The starting design is a 68-residue minibinder that lays two helices against a host attachment protein from Chlamydiia. The target sequence may represent a single domain of that protein.

Target sequence: MPHTLTWIVVANSSKAKIYRLAKFPKIEELLVLNHPESRLQDQVLEGRKPGRNFQSGGTTRHAYEPETDPKEVEKEKFARSLGDYICAAHYKGEFTRLYLMANPAFLGLVRHHINTSTQKTIVAEVAKDLTDCPIPEIEHHLVNI

Starting design: SVPFSRGDLRVFDAFFRALRRILELSEEGRITPEEARRLRQRVQAAFNRFLRGYADREAAEERAAAHQ

The predicted pose of the binder on its target:
Amino acid sequence: MPHTLTWIVVANSSKAKIYRLAKFPKIEELLVLNHPESRLQDQVLEGRKPGRNFQSGGTTRHAYEPETDPKEVEKEKFARSLGDYICAAHYKGEFTRLYLMANPAFLGLVRHHINTSTQKTIVAEVAKDLTDCPIPEIEHHLVNI
Amino acid sequence: SVPFSRGDLRVFDAFFRALRRILELSEEGRITPEEARRLRQRVQAAFNRFLRGYADREAAEERAAAHQ
Repeated sequence: MPHTLTWIVVANSSKAKIYRLAKFPKIEELLVLNHPESRLQDQVLEGRKPGRNFQSGGTTRHAYEPETDPKEVEKEKFARSLGDYICAAHYKGEFTRLYLMANPAFLGLVRHHINTSTQKTIVAEVAKDLTDCPIPEIEHHLVNI
Repeated sequence: SVPFSRGDLRVFDAFFRALRRILELSEEGRITPEEARRLRQRVQAAFNRFLRGYADREAAEERAAAHQ
């Protein structure tokens, strides 16, 4: 029998929690994904700081672009993986309605990796990092959308 | 359209089925909430390992395509 299947995805750049809606607004945890590589620490090079005239002019390995920052690369990998997983879940009929909740920057990254048909399932977005919220607090957000 | 290789899609589907099965067992009272949590943690550990490899392959393929 066809019925509404709702997922709630709560994420930031290093963690995602996927819930299923039971009886509105009650949710049950399905999966926790972790991508701690998004939290890589920049090494502090005390005593090796570049001089003011230093230039990375010789090899392309020294050229800097935002997309090659190790932390930003890992965030994009996670956003792609999460987005692809969401799309696969929709394709396989695991949900028909989606709530997507993430900090603004990561929300944009994930949406970029979600195809058009899956984007049509998005009922609401919350541009806030709620990954540390207990279930009752997430349920409260669902009621007040 | 399907954005994944057939092999990757089968792996994603296996994880969907595993998670759904754990939920069903918990709803049927056949496992406790704590047992369900432990089973989900095992599934998610395996899934996180798969996703890391998947993400690395996708990034490498993107770089290779940019050079063609």

The binder's N-terminal loop and first helix set Phe4, Phe12 and Phe16 against a target helix around Tyr85 and Ala88. Its second helix follows the target strand from Leu31 to Asn34, then reaches the target's charged Lys77, Arg80 and Asp84. None of these binders has been made or assayed, so all structures and binding effects are computed predictions. Each variant is built on, and compared with, the best design so far, called the reference.

## Variant N48L

Asn48, in the binder's second helix, rests against target Leu33 and hydrogen-bonds to the backbone of Asn34. The predicted result of N48L is much poorer binding, and the starting design remains the reference. The variant has no reliable bound arrangement. A likely reason is that a bulkier, nonpolar side chain sits badly beside the strand's polar backbone.

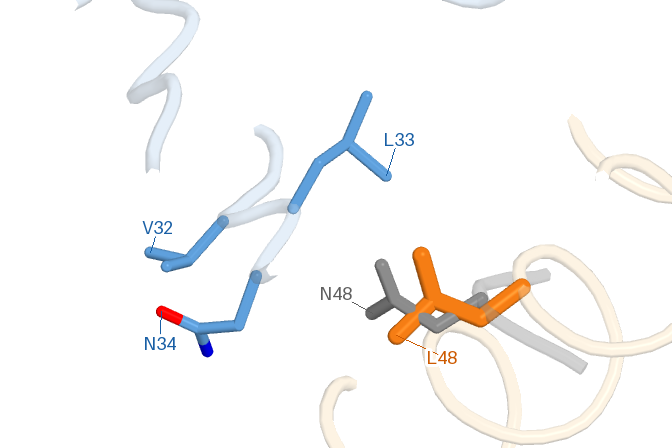
N48L beside target Val32, Leu33 and Asn34, with the old side chain in gray, the new one in orange and target residues in blue. In every panel, a dashed line is a polar contact in that particular model; the text follows the consensus of the predictions, so the two can differ.

## Variant D56R

Asp56, in the binder's second helix, forms a salt bridge with target Lys77. Should the binder carry D56R, its affinity is expected to fall sharply, so Asp56 stays. The modelled placement becomes uncertain, plausibly because the replacement turns an attractive pair into neighboring positive charges.

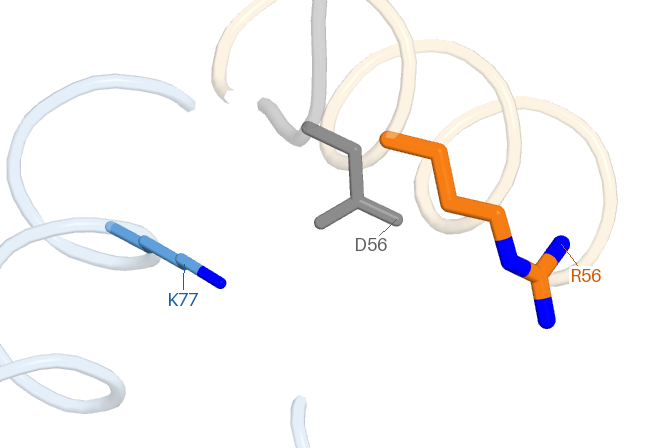
D56R shown with target Lys77.

## Variant F15V

Phe15, in the binder's first helix, makes no lasting contact with the target. With F15V introduced, predicted affinity rises greatly, and this variant becomes the reference. Val15 only grazes target Tyr85, while binder Leu9 loses contact with target Tyr91 and binder Leu51 with target Ser81. These contacts do not explain the gain. Removing a bulky ring may let the surrounding side chains settle better.

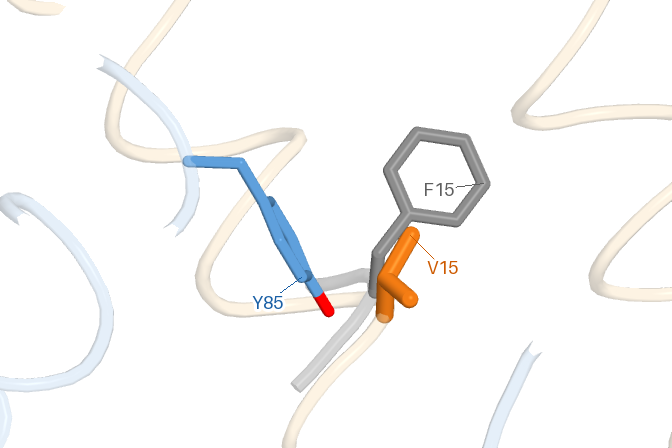
F15V shown with target Tyr85.

## Variant N48F

In the new reference, binder Asn48 hydrogen-bonds to the backbone of target Val32 and Asn34 and lies against Leu33. Variant N48F gives a large predicted loss of affinity and is set aside. No dependable binding geometry emerges. Like leucine, phenylalanine probably brings too much nonpolar bulk close to the target backbone.

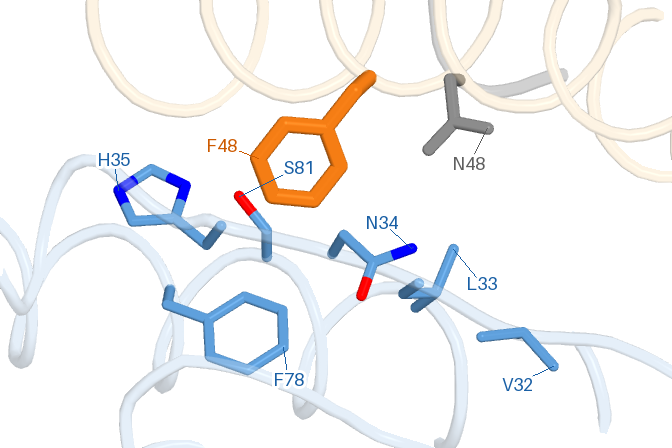
N48F among target Val32, Leu33, Asn34, His35, Phe78 and Ser81.

## Variant Y54I

Tyr54, in the binder's second helix, touches target Ser81 and Asp84 and hydrogen-bonds to the latter. In predicted binding, the Y54I variant falls far short of the reference, so Tyr54 is kept. The variant cannot be placed with confidence. Isoleucine lacks both the ring's reach and the hydroxyl that pairs with the carboxylate, and either loss could matter.

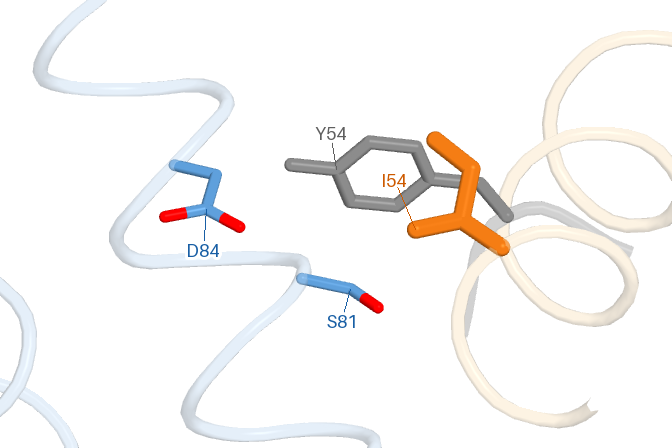
Y54I beside target Ser81 and Asp84.

## Variant Q44V

Gln44, in the binder's second helix, lies against target Leu31 and Val32 and hydrogen-bonds to the Val32 backbone. For Q44V, the prediction is much poorer binding, and the reference stands. No well-defined complex results. Valine's side chain cannot form that hydrogen bond, which may leave a target backbone group covered but unpaired.

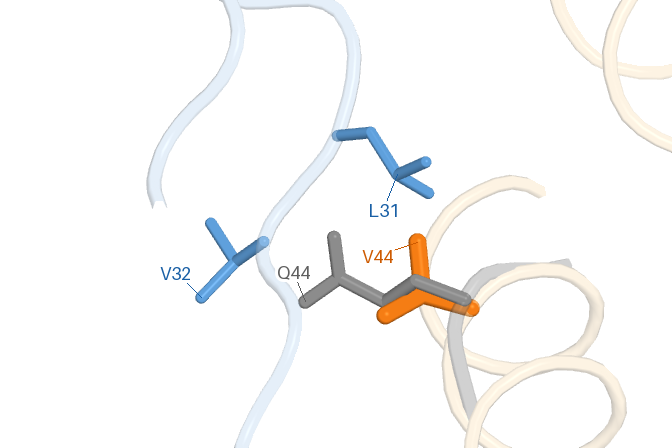
Q44V beside target Leu31 and Val32.

## Variant N48S

N48S shortens the binder asparagine that bonds to the backbone of target Val32 and Asn34 and touches Leu33. If the binder carries it, affinity is expected to hold about steady, and Asn48 is retained. Ser48 only brushes Leu33 and Asn34, while binder Leu9 takes over from Val2 in touching target Tyr91. The asparagine's hydrogen bonds therefore appear dispensable, suggesting that leucine and phenylalanine suffer mainly from their size or nonpolar character.

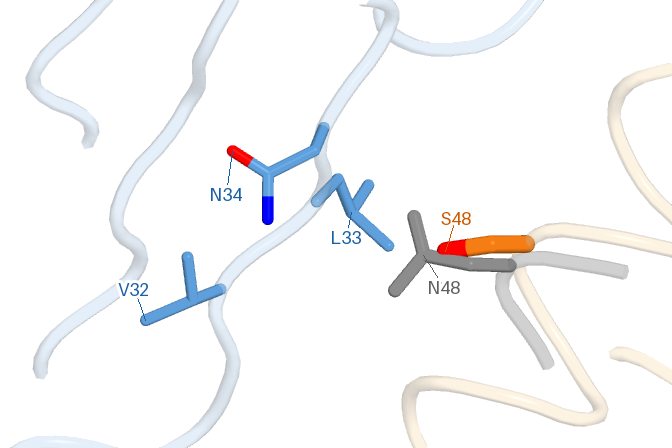
N48S alongside target Val32, Leu33 and Asn34.

## Variant Q44L

Q44L replaces the binder glutamine that touches target Leu31 and bonds to the Val32 backbone. With leucine introduced, computed affinity falls steeply, and the replacement is dropped. The binder's position on the target is unresolved. Leucine suits helices better than valine does yet also fares badly, which points to the missing polar group as the likely common cause.

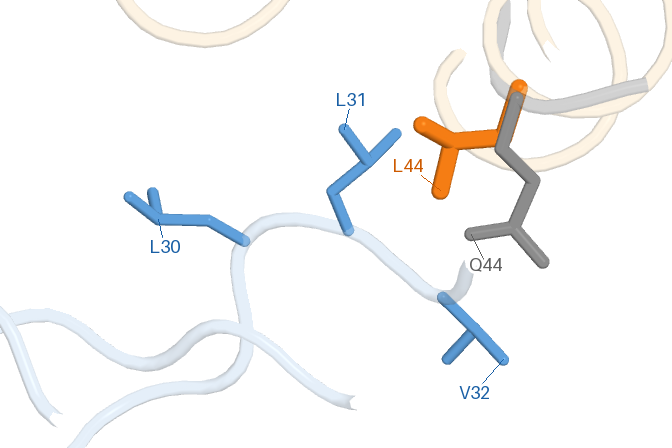
Q44L, with the variant laid onto the earlier design's pose, near target Leu30, Leu31 and Val32.

## Variant F16R

Phe16, in the binder's first helix, nestles among target Tyr85, Ala88, Ala89, Lys92 and Glu94. Variant F16R brings a large loss in predicted affinity and is not kept. Arg16 contacts only Glu94, with which it forms a salt bridge. That charge pair apparently cannot make up for the ring's broad nonpolar packing.

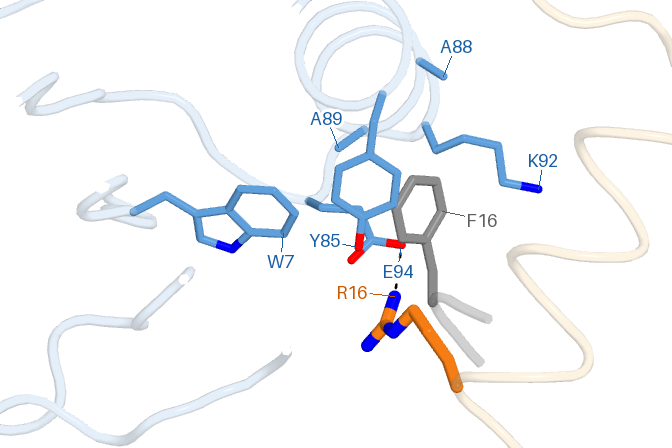
F16R among target Trp7, Tyr85, Ala88, Ala89, Lys92 and Glu94.

## Variant L51V

Leu51, in the binder's second helix, leans on target Leu33. The L51V variant's modelled binding underperforms the reference by a wide margin, so Leu51 stays. No trustworthy bound structure is obtained. Valine is still hydrophobic, but it may be too short to reach Leu33, and its branching next to the backbone is less favorable in a helix.

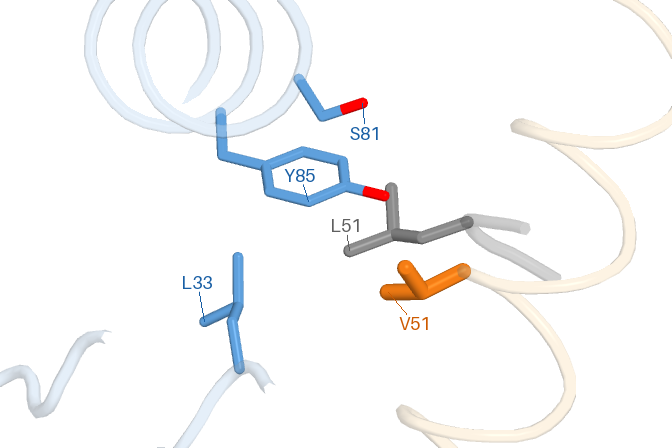
L51V near target Leu33, Ser81 and Tyr85.

## Variant F16M

F16M puts a flexible nonpolar chain in place of the binder ring that contacts target Tyr85, Ala88, Ala89, Lys92 and Glu94. The predicted outcome is poorer binding, and Phe16 is retained. Met16 touches target Trp7 and Glu94. Binder Leu9 and Asp13 lose target Lys92, and binder Ala59 loses target Lys77, while binder Pro3 and Phe4 gain target Asp84 and Tyr85, respectively. Methionine costs less than arginine, suggesting that nonpolar character helps but the ring's shape also matters.

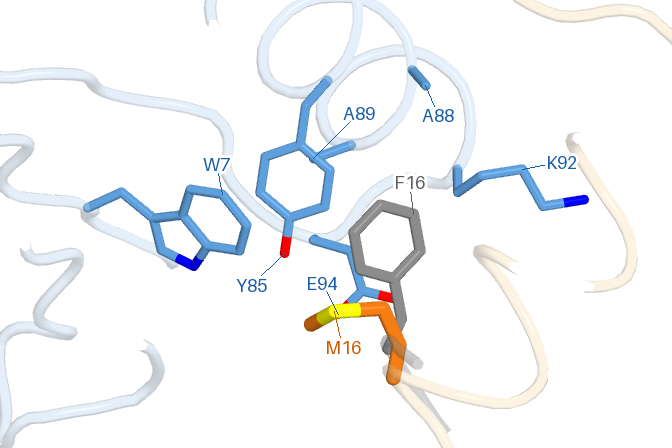
F16M among target Trp7, Tyr85, Ala88, Ala89, Lys92 and Glu94.

## Variant Q44S

Q44S shortens the binder glutamine that lies along target Leu31 and Val32 and bonds to the Val32 backbone. Should the binder carry this replacement, its affinity is predicted to rise, and Q44S joins F15V in the reference. Ser44 keeps the hydrogen bond but gives up the packing. Binder Arg40 now bonds to the backbone of target Glu29 and touches Leu30. A small polar residue may satisfy the strand while letting this part of the helix fit more closely.

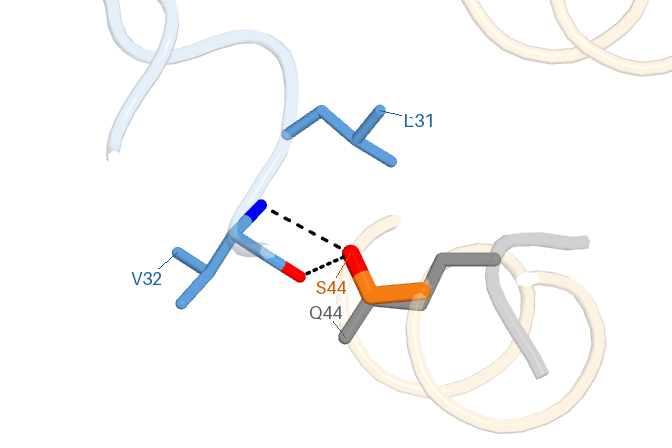
Q44S beside target Leu31 and Val32.

## Variant E58R

Glu58, in the binder's second helix, rests against target Arg80 and forms a salt bridge with it. With E58R introduced, predicted affinity rises, and the replacement is carried forward with F15V and Q44S. Arg58 stays against Arg80 despite their like charges and forms a salt bridge with target Asp84. Binder Val15 gains contact with target Leu31, while binder Glu62 loses its salt bridge to Arg80. Reaching Asp84 plausibly outweighs the repulsion and the lost charge pairs.

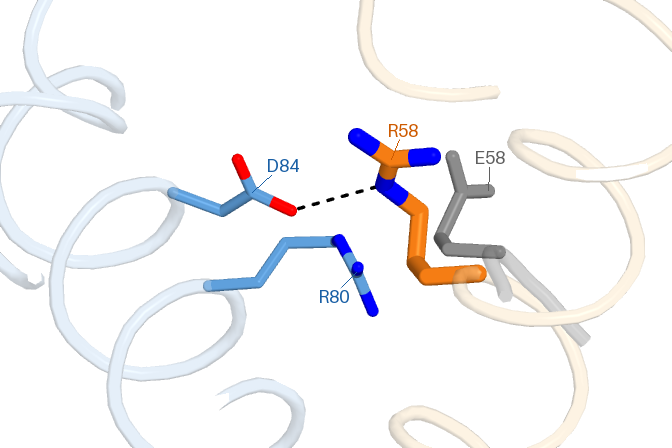
E58R with target Arg80 and Asp84.

## Variant L23T

Leu23, in the binder's first helix, touches target Arg20. Variant L23T yields roughly equal predicted affinity and is not adopted. Thr23 keeps the contact. Binder Arg40 trades its bond to the target Glu29 backbone for a salt bridge with Glu28, and comes near the like-charged target Arg20. The contact made by position 23 seems not to require a large hydrophobic residue.

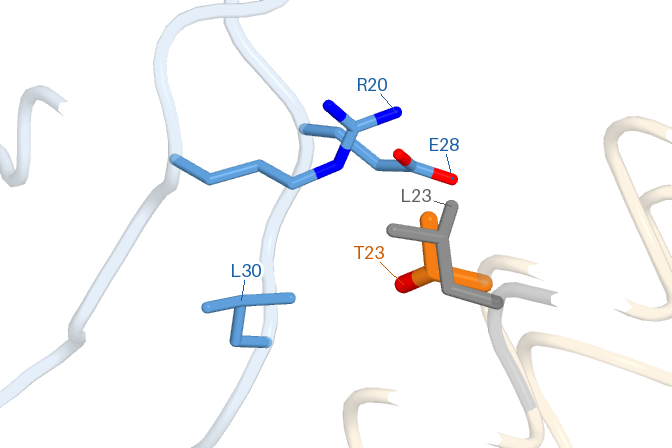
L23T near target Arg20, Glu28 and Leu30.

## Variant H67A

His67, at the end of the binder's second helix, has no persistent target contact. The H67A variant's predicted binding parallels that of the reference, which stays unchanged. Ala67 likewise stays clear of the target, consistent with a position outside the interface.

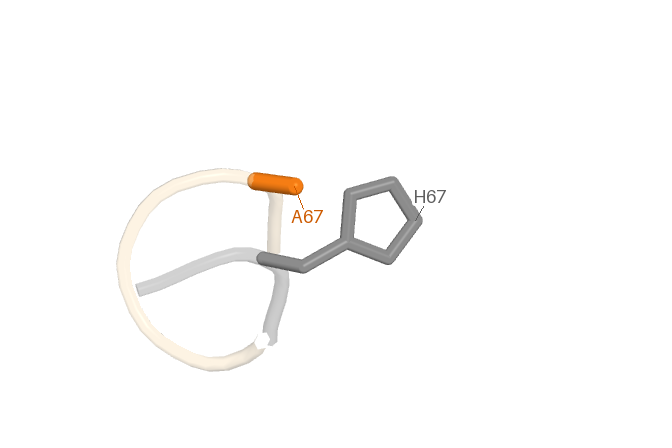
H67A, with no target residue close enough to be drawn.

## Variant R52H

Arg52, in the binder's second helix, hydrogen-bonds to target His35 and the Asn34 backbone and forms a salt bridge with Glu37. The prediction for R52H is that binding is essentially unaffected, and Arg52 stays. His52 makes just a hydrogen bond to Glu37. The arginine's polar network may add little net stability, since water competes for such groups.

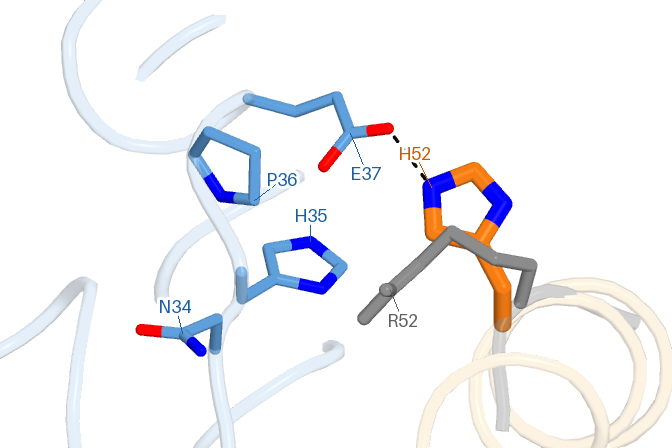
R52H beside target Asn34, His35, Pro36 and Glu37.

## Variant A59Y

Ala59, in the binder's second helix, touches target Lys77. If the binder carries A59Y, its affinity is expected to stay about level, so Ala59 is kept. Tyr59 maintains that contact and also reaches target Val73. There appears to be room for a ring at this edge of the interface, but little reward for it.

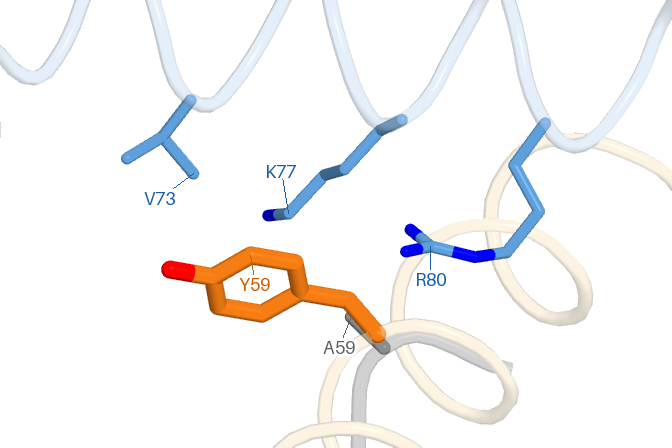
A59Y near target Val73, Lys77 and Arg80.

## Variant V15L

In the reference, binder Val15 sits against target Leu31 and Tyr85. With V15L introduced, modelled affinity drops sharply, and Val15 is retained. Leu15 holds no stable target contact. Binder Phe16 loses target Ala88 and Lys92, and binder Phe47 loses target Leu33, although binder Glu62 regains its salt bridge with target Arg80. Taken with the result for phenylalanine, this suggests that larger residues here disturb the packing of neighboring side chains.

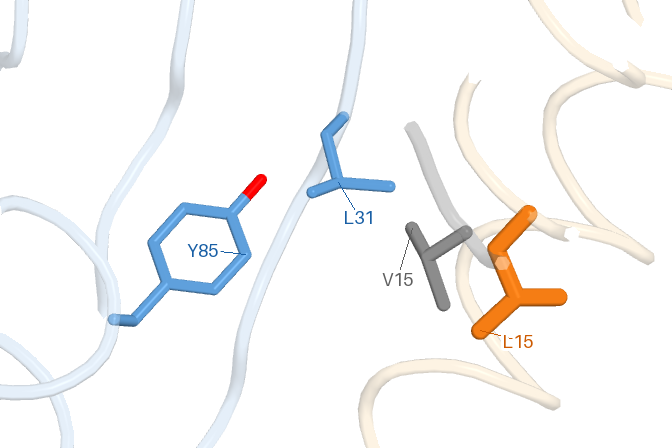
V15L with target Leu31 and Tyr85.

## Variant R52Q

R52Q removes the charge from the binder residue that pairs with target Glu37 and bonds to His35 and the Asn34 backbone. The variant shows approximate parity in predicted affinity, and the reference stands. Gln52 makes only glancing contact with Glu37. As with histidine, the result implies that the arginine's interactions contribute little overall.

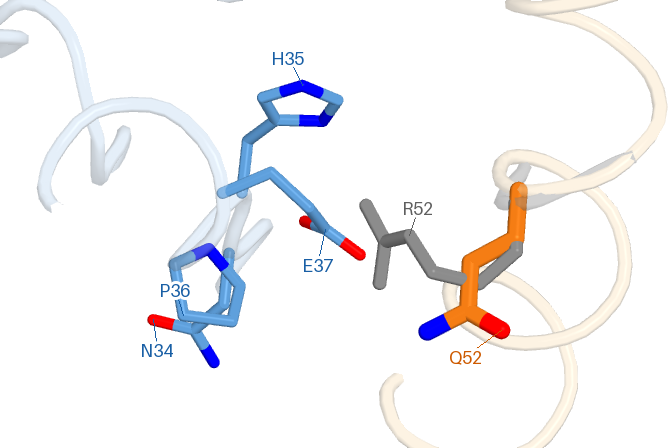
R52Q beside target Asn34, His35, Pro36 and Glu37.

## The final design and the target's preferences

The best design overall carries F15V, Q44S and E58R. Its interface is modelled with confidence, and its predicted binding is far better than that of the starting design.

Final design: SVPFSRGDLRVFDAVFRALRRILELSEEGRITPEEARRLRQRVSAAFNRFLRGYADRRAAEERAAAHQ

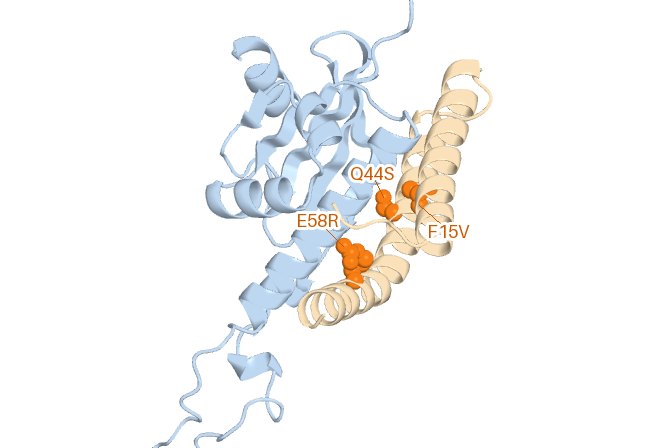
The whole final complex, with the target in pale blue, the binder in pale orange and side chains that differ from the start as orange spheres.

The predictions favor a binder that covers target Leu31, Leu33, Tyr85 and Ala88 with closely fitted nonpolar side chains. On the binder, position 16 does best with phenylalanine rather than methionine or arginine, and position 51 with leucine rather than valine. Position 15 favors compact valine, the largest predicted gain, over leucine or phenylalanine. Binder Phe4, Phe12 and Phe47 also line this surface, although no variant tests them.

Along the target backbone at Val32 and Asn34, the predictions favor small polar side chains: serine at binder position 44, and asparagine or serine at 48. Every hydrophobic replacement tried at these positions is strongly disfavored.

On the charged part of the target helix, the favored binder residues are Asp56 opposite target Lys77, and Tyr54 and Arg58 engaging target Asp84. Charge reversal is predicted to hurt at 56 but help at 58, so each charge is best judged against all the partners within its reach. Binder positions 23, 52, 59 and 67 tolerate the replacements tried without predicted benefit. The main things to avoid are bulk at 15, nonpolar groups at 44 and 48, arginine at 56, shortening Leu51, and losing the rings at 16 and 54.